The target is a plasmid stabilization protein from an unclassified Novosphingobium: MHEVRISRQAQADLEEIQLRSLTEFGAPTTRAFMAGFDDIFARLKMYPLVGRVRPEYGRNVRSCLRAPYLVLYRFEADIVSIQRILHSSRRTEPLGKGEP

The starting binder is an antibody Fv: VH: EVQLQESGPSLVKPSQTLSLTCSVTGDSVSSRVWSWIRKFPGNKLEYMGYISSEGRKLYHPSLKSRISITRDTSKNQYYLQLNSVTTEDTATYYCASLFVSVWGAGTTVTVSS VL: DIVLTQSPATLSVTPGDSVSLSCRASQSLSDYLHWYQQKSHESPRLLIKYSSQRTSGIPSRFSGSGSGTDFTLSINSVETEDFGMYFCQQGYKLLLTFGGGTKLEIK

Modelled complex:
């Protein structure tokens, strides 16, 4: 079982997703939707290589889908680092230099 | 252990602009959503609006023409600007987290001639 | 626009009395109603979240109940430290809104 770390940028992404969902759908739907990200983090804690390899986002980047969002992470030195959580309609661009 | 501290004038004249600063410690101003709330002399609380981590803003509809919430990442501060104040804007102003789990100490602003 | 109506506006009681404070919502909130206490010269403090869940460090004499549109905060055997303002707050939609408050004061 591996450590999962959520970067500052990914924390900001989660809060922005929560804001959008709360505005559009209300609190019960948002609470259920945000729990889906926790399920992904729990899965990555056990199975860090389950995500699709995403070289277009950078070295050692993998993804898990929580539609319509893509959870981008790296697995290095036995640590899962959640880098970004982006809407799947955004154009592909590389992640930065791996700063948390 | 995020801490929020308001600063600014305690007295503002009618028709002037009220400007307040919230200093954030224990977190980055750009990594969270920050809000402004005020309490009127009748103990009525009003959620004025927020600035998100991406810099997006949402304002109370009654204030939308007069309010601006901004930030300065280099100083780790965010700001309230309320234009064209009247005596009805006399209140204690609080900075707070988005869901109001963290509050600043509050600063009382009187609008008077 | 979710309006919260608190009643009564003021409760005058003697320490040891038990009281109930009402909050009514203009639309269903499910359990997304929270209660705050604000003592003089202090910032608001969260007492009860999600209608009935006491936050850490809140005495068991505080309890909350209700769902949908009708909510109650109860204080069993009021203590001198309990006097102050009590606000309900809806967490169902942004922007968040507060009730008008109930002042709990010594008789």
């Amino acid at each position: 079982m591996h450590e999962v770390r959520i970067s500052r940028q990914a924390q900001a992404d989660l809060e922005e997703i929560q804001l959008r969902s709360l505005t559009e759908f209300g609190a019960p739907t948002t609470r259920a939707f945000m729990a889906g990200f926790d399920d992904i983090f729990a899965r990555l804690k056990m199975y860090p290589l389950v995500g699709r390899v995403r070289p277009e986002y950078g070295r050692n980047v993998r993804s898990c889908l929580r539609a319509p969002y893509l959870v981008l992470y790296r697995f290095e030195a036995d640590i899962v680092s959640i880098q970004r959580i982006l809407h799947s309609s955004r154009r592909t661009e590389p992640l930065g230099k791996g700063e948390p | 252990e995020v801490q929020l501290q308001e600063s600014g004038p305690s007295l503002v004249k009618p028709s002037q602009t009220l400007s307040l600063t919230c200093s954030v410690t224990g977190d980055s101003v750009s990594s969270r959503v920050w809000s402004w709330i005020r309490k009127f002399p009748g103990n009525k609380l009003e959620y004025m609006g927020y600035i998100s981590s991406e810099g997006r803003k949402l304002y109370h509809p009654s204030l939308k023409s007069r309010i601006s919430i901004t930030r300065d990442t280099s100083k780790n501060q965010y700001y309230l600007q309320l234009n064209s104040v009247t005596t009805e804007d006399t209140a204690t102003y609080y900075c707070a987290s988005l869901f109001v789990s963290v509050w600043g100490a509050g600063t009382t602003v009187t609008v008077s001639s | 626009d979710i309006v919260l109506t608190q009643s009564p506006a003021t409760l005058s009681v003697t320490p040891g009395d038990s009281v109930s404070l009402s909050c009514r919502a203009s639309q269903s909130l499910s359990d997304y109603l929270h209660w705050y206490q604000q003592k003089s010269h202090e910032s608001p403090r969260l007492l009860i979240k999600y209608s009935s869940q006491r936050t850490s460090g809140i005495p068991s004499r505080f309890s909350g109940s209700g769902s949908g549109t009708d909510f109650t905060l109860s204080i069993n055997s009021v203590e001198t430290e309990d006097f102050g303002m009590y606000f309900c707050q809806q967490g169902y939609k942004l922007l968040l809104t507060f009730g008008g408050g109930t002042k709990l004061e010594i008789k």

The site is helical, with charged target residues R8, E15, E16, R20 and R31 alongside nonpolar L19, L22, A27 and P28. Binder residues are marked heavy or light and numbered sequentially along each chain. All structures and binding effects here are computed, and none has been tested experimentally. Each variant is compared with the baseline, the best design so far.

## Light 32, arginine

Would swapping Y to R at light position 32 weaken binding? Yes, the prediction is far worse. In CDR-L1, the tyrosine packs against target A27, P28 and R31 and hydrogen-bonds to R31. The variant has no reliable pose, plausibly because the two arginines repel.

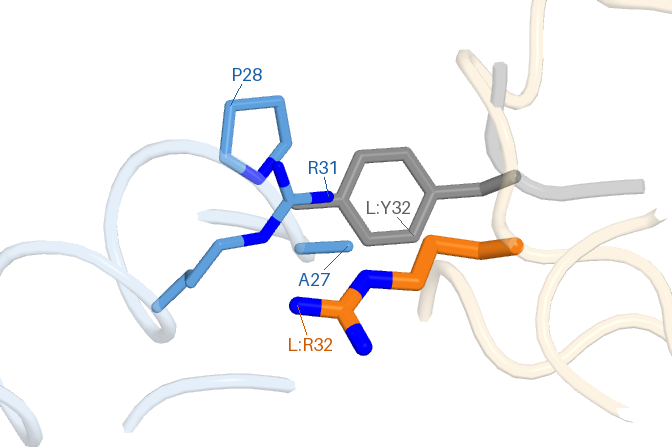
Light Y to R at position 32 near target A27, P28 and R31, with the old side chain gray, the new orange and target residues blue. Each close-up shows one of several predicted models, with close polar atoms joined by dashes; the text counts only contacts that most of the models share.

## Light 32, leucine

Is the binder worse with Y to L at light position 32? No, it is predicted to bind better and becomes the baseline. Leucine keeps against target A27 and R31 but gives up P28 and the hydrogen bond. Nonpolar packing may be enough here, though heavy-chain contacts also shift.

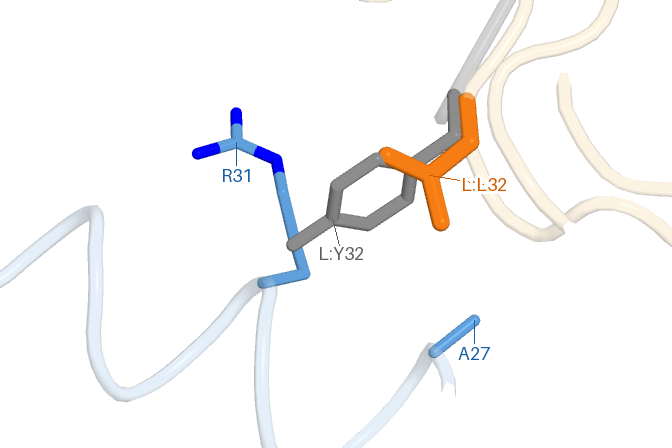
Light Y to L at position 32, with target A27 and R31.

## Heavy 31

Does S to L at heavy position 31 improve affinity? No, predicted affinity is steady. This CDR-H1 serine grazes target A12, while leucine rests on R8 and A12. Heavy R32 loses its salt bridge to target E15, perhaps offsetting the added packing.

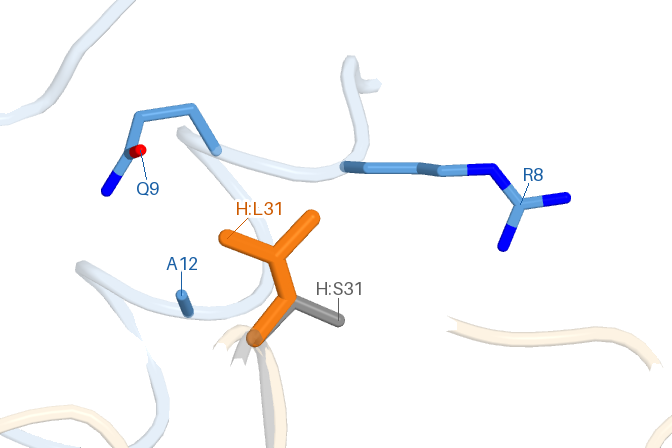
Heavy S to L at position 31, with target R8, Q9 and A12.

## Heavy 33

Would the variant with V to W at heavy position 33 bind less well? Yes, far less well in the model. Valine in CDR-H1 sits against target L19. Tryptophan yields no trustworthy pose, suggesting too little room for its rings.

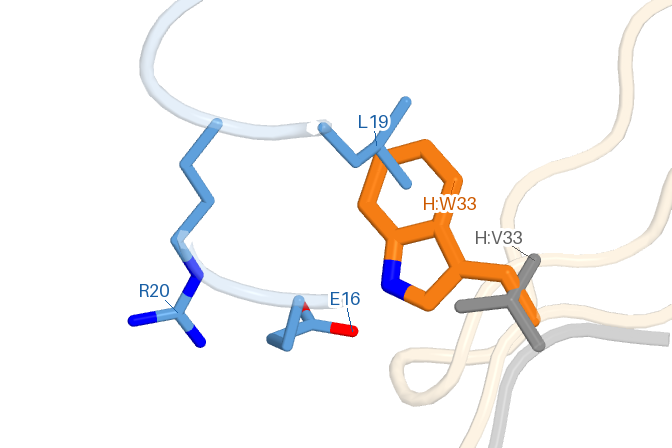
Heavy V to W at position 33, overlaid on the earlier pose with target E16, L19 and R20.

## Heavy 32, glycine

Does R to G at heavy position 32 make a worse binder? Yes, it is expected to bind worse. The CDR-H1 arginine packs against target A12 and forms a salt bridge with E15; glycine only brushes them. Losing the charge pair probably outweighs a new one between heavy R56 and target E16.

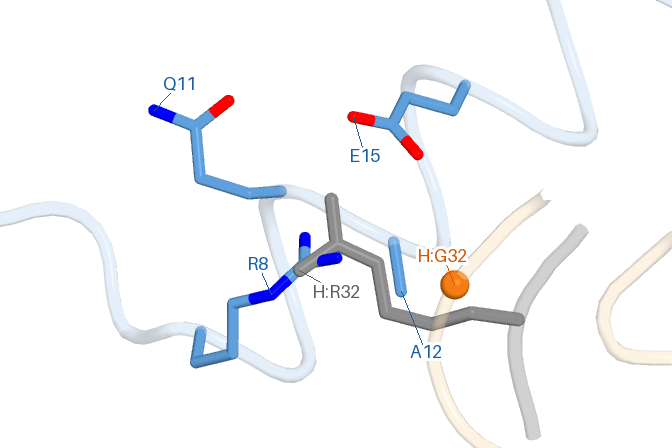
Heavy R to G at position 32, with target R8, Q11, A12 and E15.

## Light 31

Could D to G at light position 31 raise affinity? No, predicted affinity drops sharply. The CDR-L1 aspartate pairs with target R31, and the variant cannot be placed with confidence. Glycine removes the complementary charge and may also loosen the loop.

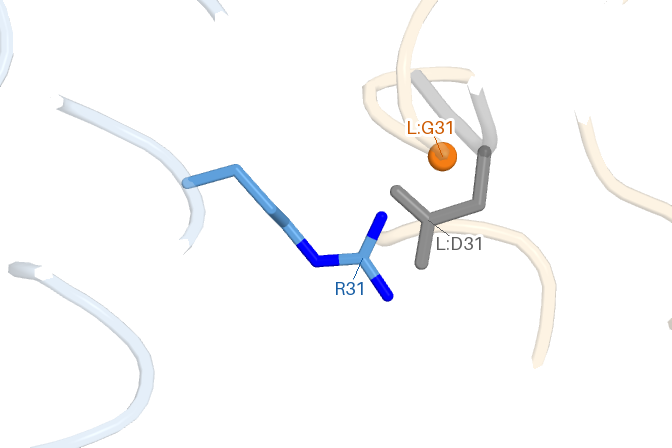
Light D to G at position 31, with target R31.

## Heavy 97 and 99, light 50

Would S to P at heavy position 97, F to R at heavy 99 and Y to T at light 50 weaken binding? Yes, greatly, by prediction. In CDR-H3, heavy S97 skims target E15 and heavy F99 lies against E15 and Q18; light Y50 covers target R31. No dependable pose remains. Lost aromatic packing or a proline-constrained loop could be responsible, but no swap is isolated.

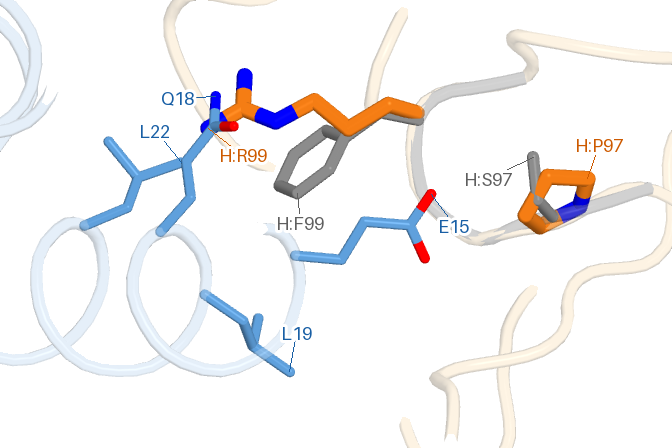
Heavy F to R at position 99 and S to P at 97, overlaid on the earlier pose with target E15, Q18, L19 and L22.

## Heavy 101, glutamate

Is the binder worse with S to E at heavy position 101? No, modeled binding is about the same. The CDR-H3 serine hardly reaches target E15, and glutamate makes no lasting contact, so the position seems peripheral.

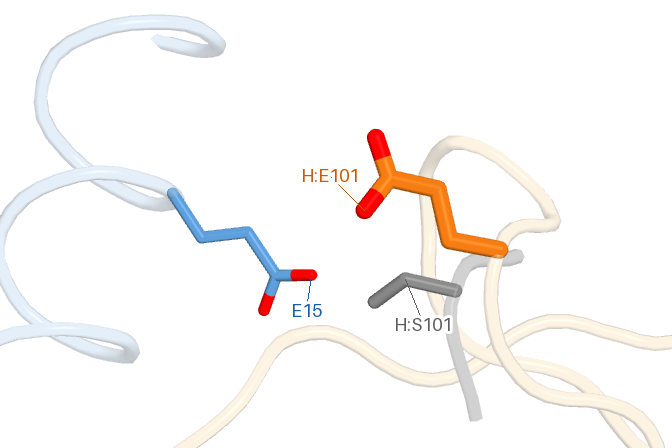
Heavy S to E at position 101, with target E15.

## Heavy 31, light 32 and 96

Does affinity improve with S to L at heavy position 31, L to Y at light 32 and L to Y at light 96? Yes, predicted affinity improves, and all three enter the baseline. Heavy L31 spreads over target R8, Q9 and A12. Light Y32 regains target P28 and the hydrogen bond to R31. In CDR-L3, light Y96 grazes target L22, where leucine had no steady contact.

No single swap earns the credit: heavy L31 alone was neutral, light Y32 earlier trailed leucine, and light Y96 is not tried alone.

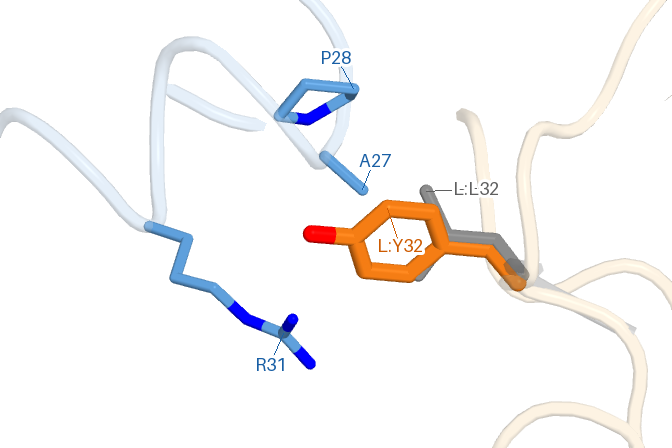
Light L to Y at position 32, with target A27, P28 and R31.

## Heavy 54

Would E to K at heavy position 54 bind less well? Yes, less well by prediction. The CDR-H2 glutamate forms salt bridges with target R20 and R90, despite acidic D13 and E16 nearby. Lysine still packs against E16 but loses those bridges and approaches target R84 and R90, so the positive neighbors seem to matter more.

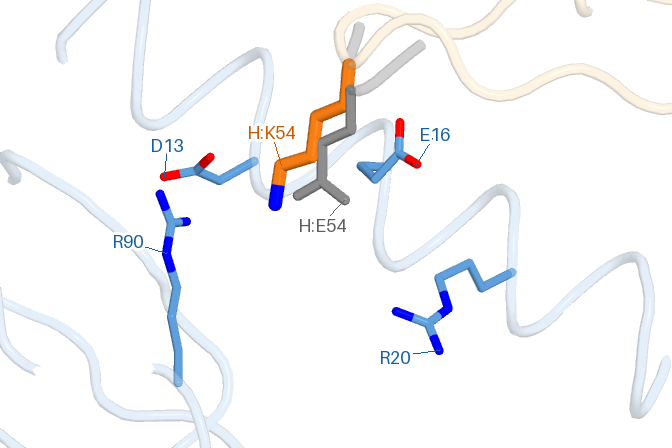
Heavy E to K at position 54, with target D13, E16, R20 and R90.

## Heavy 101, glycine

Does S to G at heavy position 101 make a worse binder? No, computed binding is about level. Neither residue holds a target contact in this comparison, again suggesting a peripheral position.

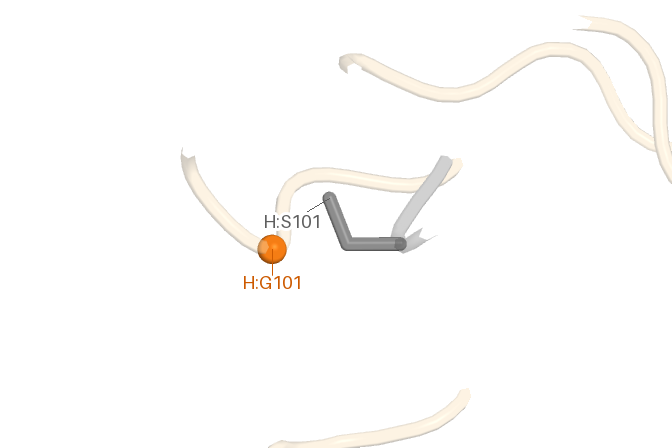
Heavy S to G at position 101, with no target residue close enough to draw.

## Heavy 31 and 99, light 92

Is affinity improved by L to F at heavy position 31, F to Q at heavy 99 and Y to R at light 92? No, predicted affinity falls. Heavy F31 gains a backbone hydrogen bond to target R8 but leaves Q9. Heavy Q99 trades packing on target Q18 and L22 for packing and a hydrogen bond at E15. Light R92 preserves the contacts with target A27 and P28. Lost nonpolar coverage is a plausible cause, though the swaps cannot be separated.

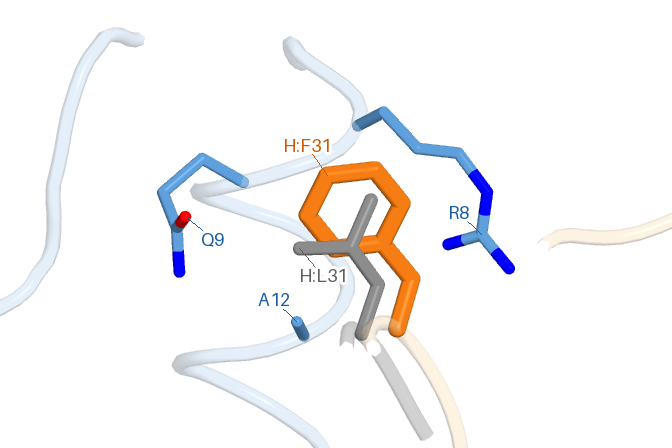
Heavy L to F at position 31, with target R8, Q9 and A12.

## Light 32, histidine

Would Y to H at light position 32 weaken binding? No, it should bind about as well, according to the model. Histidine retains packing on target A27 and R31 without P28 or the hydrogen bond, suggesting that both are dispensable.

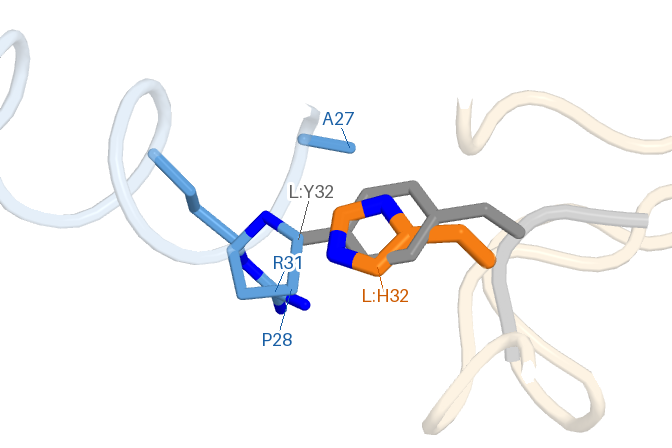
Light Y to H at position 32, with target A27, P28 and R31.

## Heavy 98

Is the binder worse after L to F at heavy position 98? No, predicted binding is similar. This CDR-H3 side chain extends its reach from target L19 to include L22, while heavy V33 loses L19. Packing may simply be redistributed.

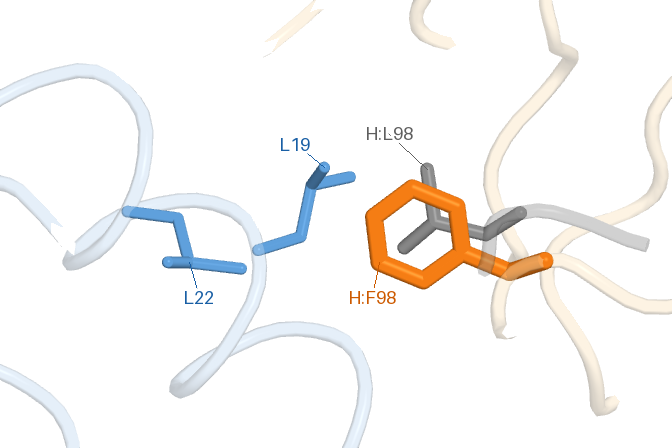
Heavy L to F at position 98, with target L19 and L22.

## Heavy 33 and 52, light 96

Could V to M at heavy position 33, S to Y at heavy 52 and Y to W at light 96 raise affinity? No, expected affinity drops steeply. In the baseline, heavy V33 meets target E15 and L19, heavy S52 hydrogen-bonds to E16, and light Y96 skims L22. The variant finds no convincing pose. Every swap adds bulk, so crowding is plausible, with no single culprit established.

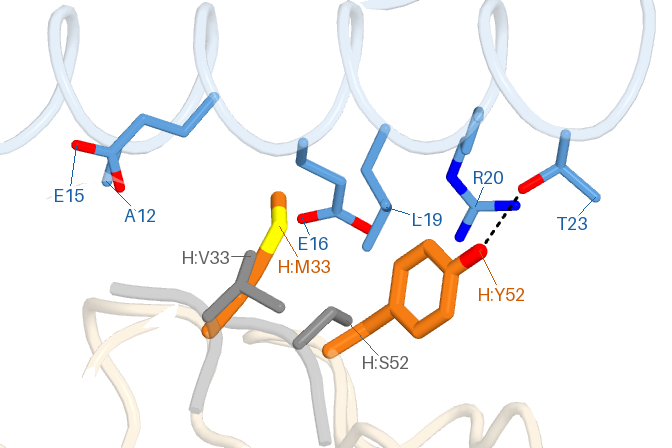
Heavy V to M at position 33 and S to Y at 52, with target A12, E15, E16, L19, R20 and T23.

## Light 32, phenylalanine

Would the variant with Y to F at light position 32 bind less well? No, it is predicted to bind better and becomes the baseline. The ring still covers target A27, P28 and R31, losing only the hydroxyl and its hydrogen bond. As with leucine, a nonpolar group seems to suit this patch, perhaps because a hydroxyl is costly to strip of water.

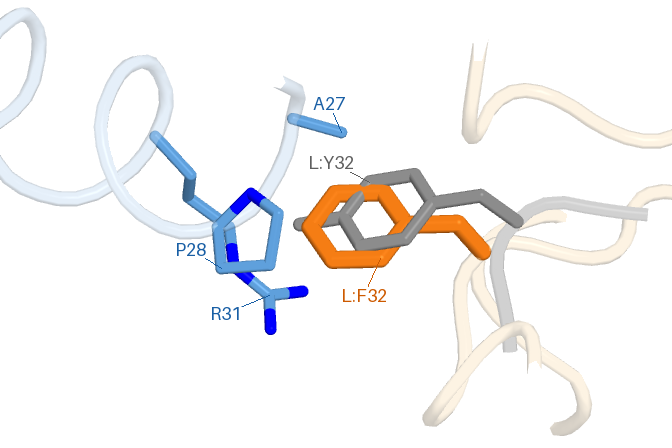
Light Y to F at position 32, with target A27, P28 and R31.

## Heavy 32, tyrosine

Does R to Y at heavy position 32 make a worse binder? Yes, far worse in the prediction. Tyrosine packs against target E15 but cannot replace the salt bridge. Together with glycine, this points to a need for positive charge, though the contacts do not explain the size of the loss.

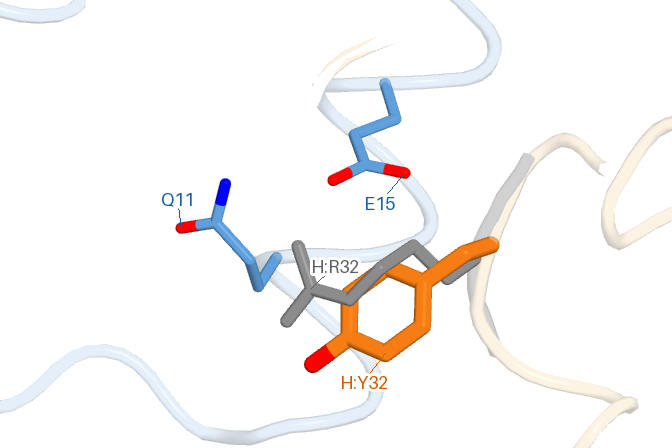
Heavy R to Y at position 32, with target Q11 and E15.

## What the predictions favor

The best design carries S to L at heavy position 31, Y to F at light 32 and L to Y at light 96, and is predicted to bind far better than the start: VH: EVQLQESGPSLVKPSQTLSLTCSVTGDSVSLRVWSWIRKFPGNKLEYMGYISSEGRKLYHPSLKSRISITRDTSKNQYYLQLNSVTTEDTATYYCASLFVSVWGAGTTVTVSS VL: DIVLTQSPATLSVTPGDSVSLSCRASQSLSDFLHWYQQKSHESPRLLIKYSSQRTSGIPSRFSGSGSGTDFTLSINSVETEDFGMYFCQQGYKLLYTFGGGTKLEIK

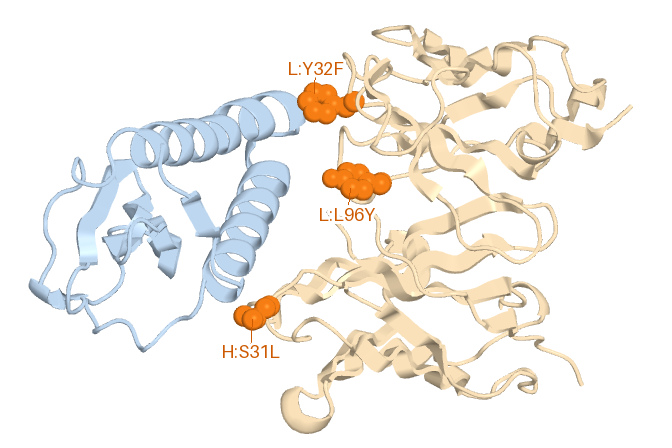
The final complex, with the target pale blue, the binder pale orange and side chains that differ from the start as orange spheres.

The predictions favor complementary charges: heavy R32 opposite target E15, heavy E54 opposite R20, and light D31 opposite R31. They also favor a nonpolar side chain at light 32, such as phenylalanine over target A27, P28 and R31, and compact heavy V33 against L19.

In the final model, heavy S52 and S53 hydrogen-bond to target E16, heavy F99 covers E15, Q18, L19 and L22, and heavy L31 lies over R8, Q9 and A12. Support for keeping heavy S52, F99 and L31 and light Y96 comes only from combined swaps. Heavy 98 tolerates either leucine or phenylalanine, and heavy 101 appears permissive.

The changes to avoid, by these predictions, are removing or reversing the paired charges, putting arginine at light 32, and forcing a bulky side chain into heavy 33.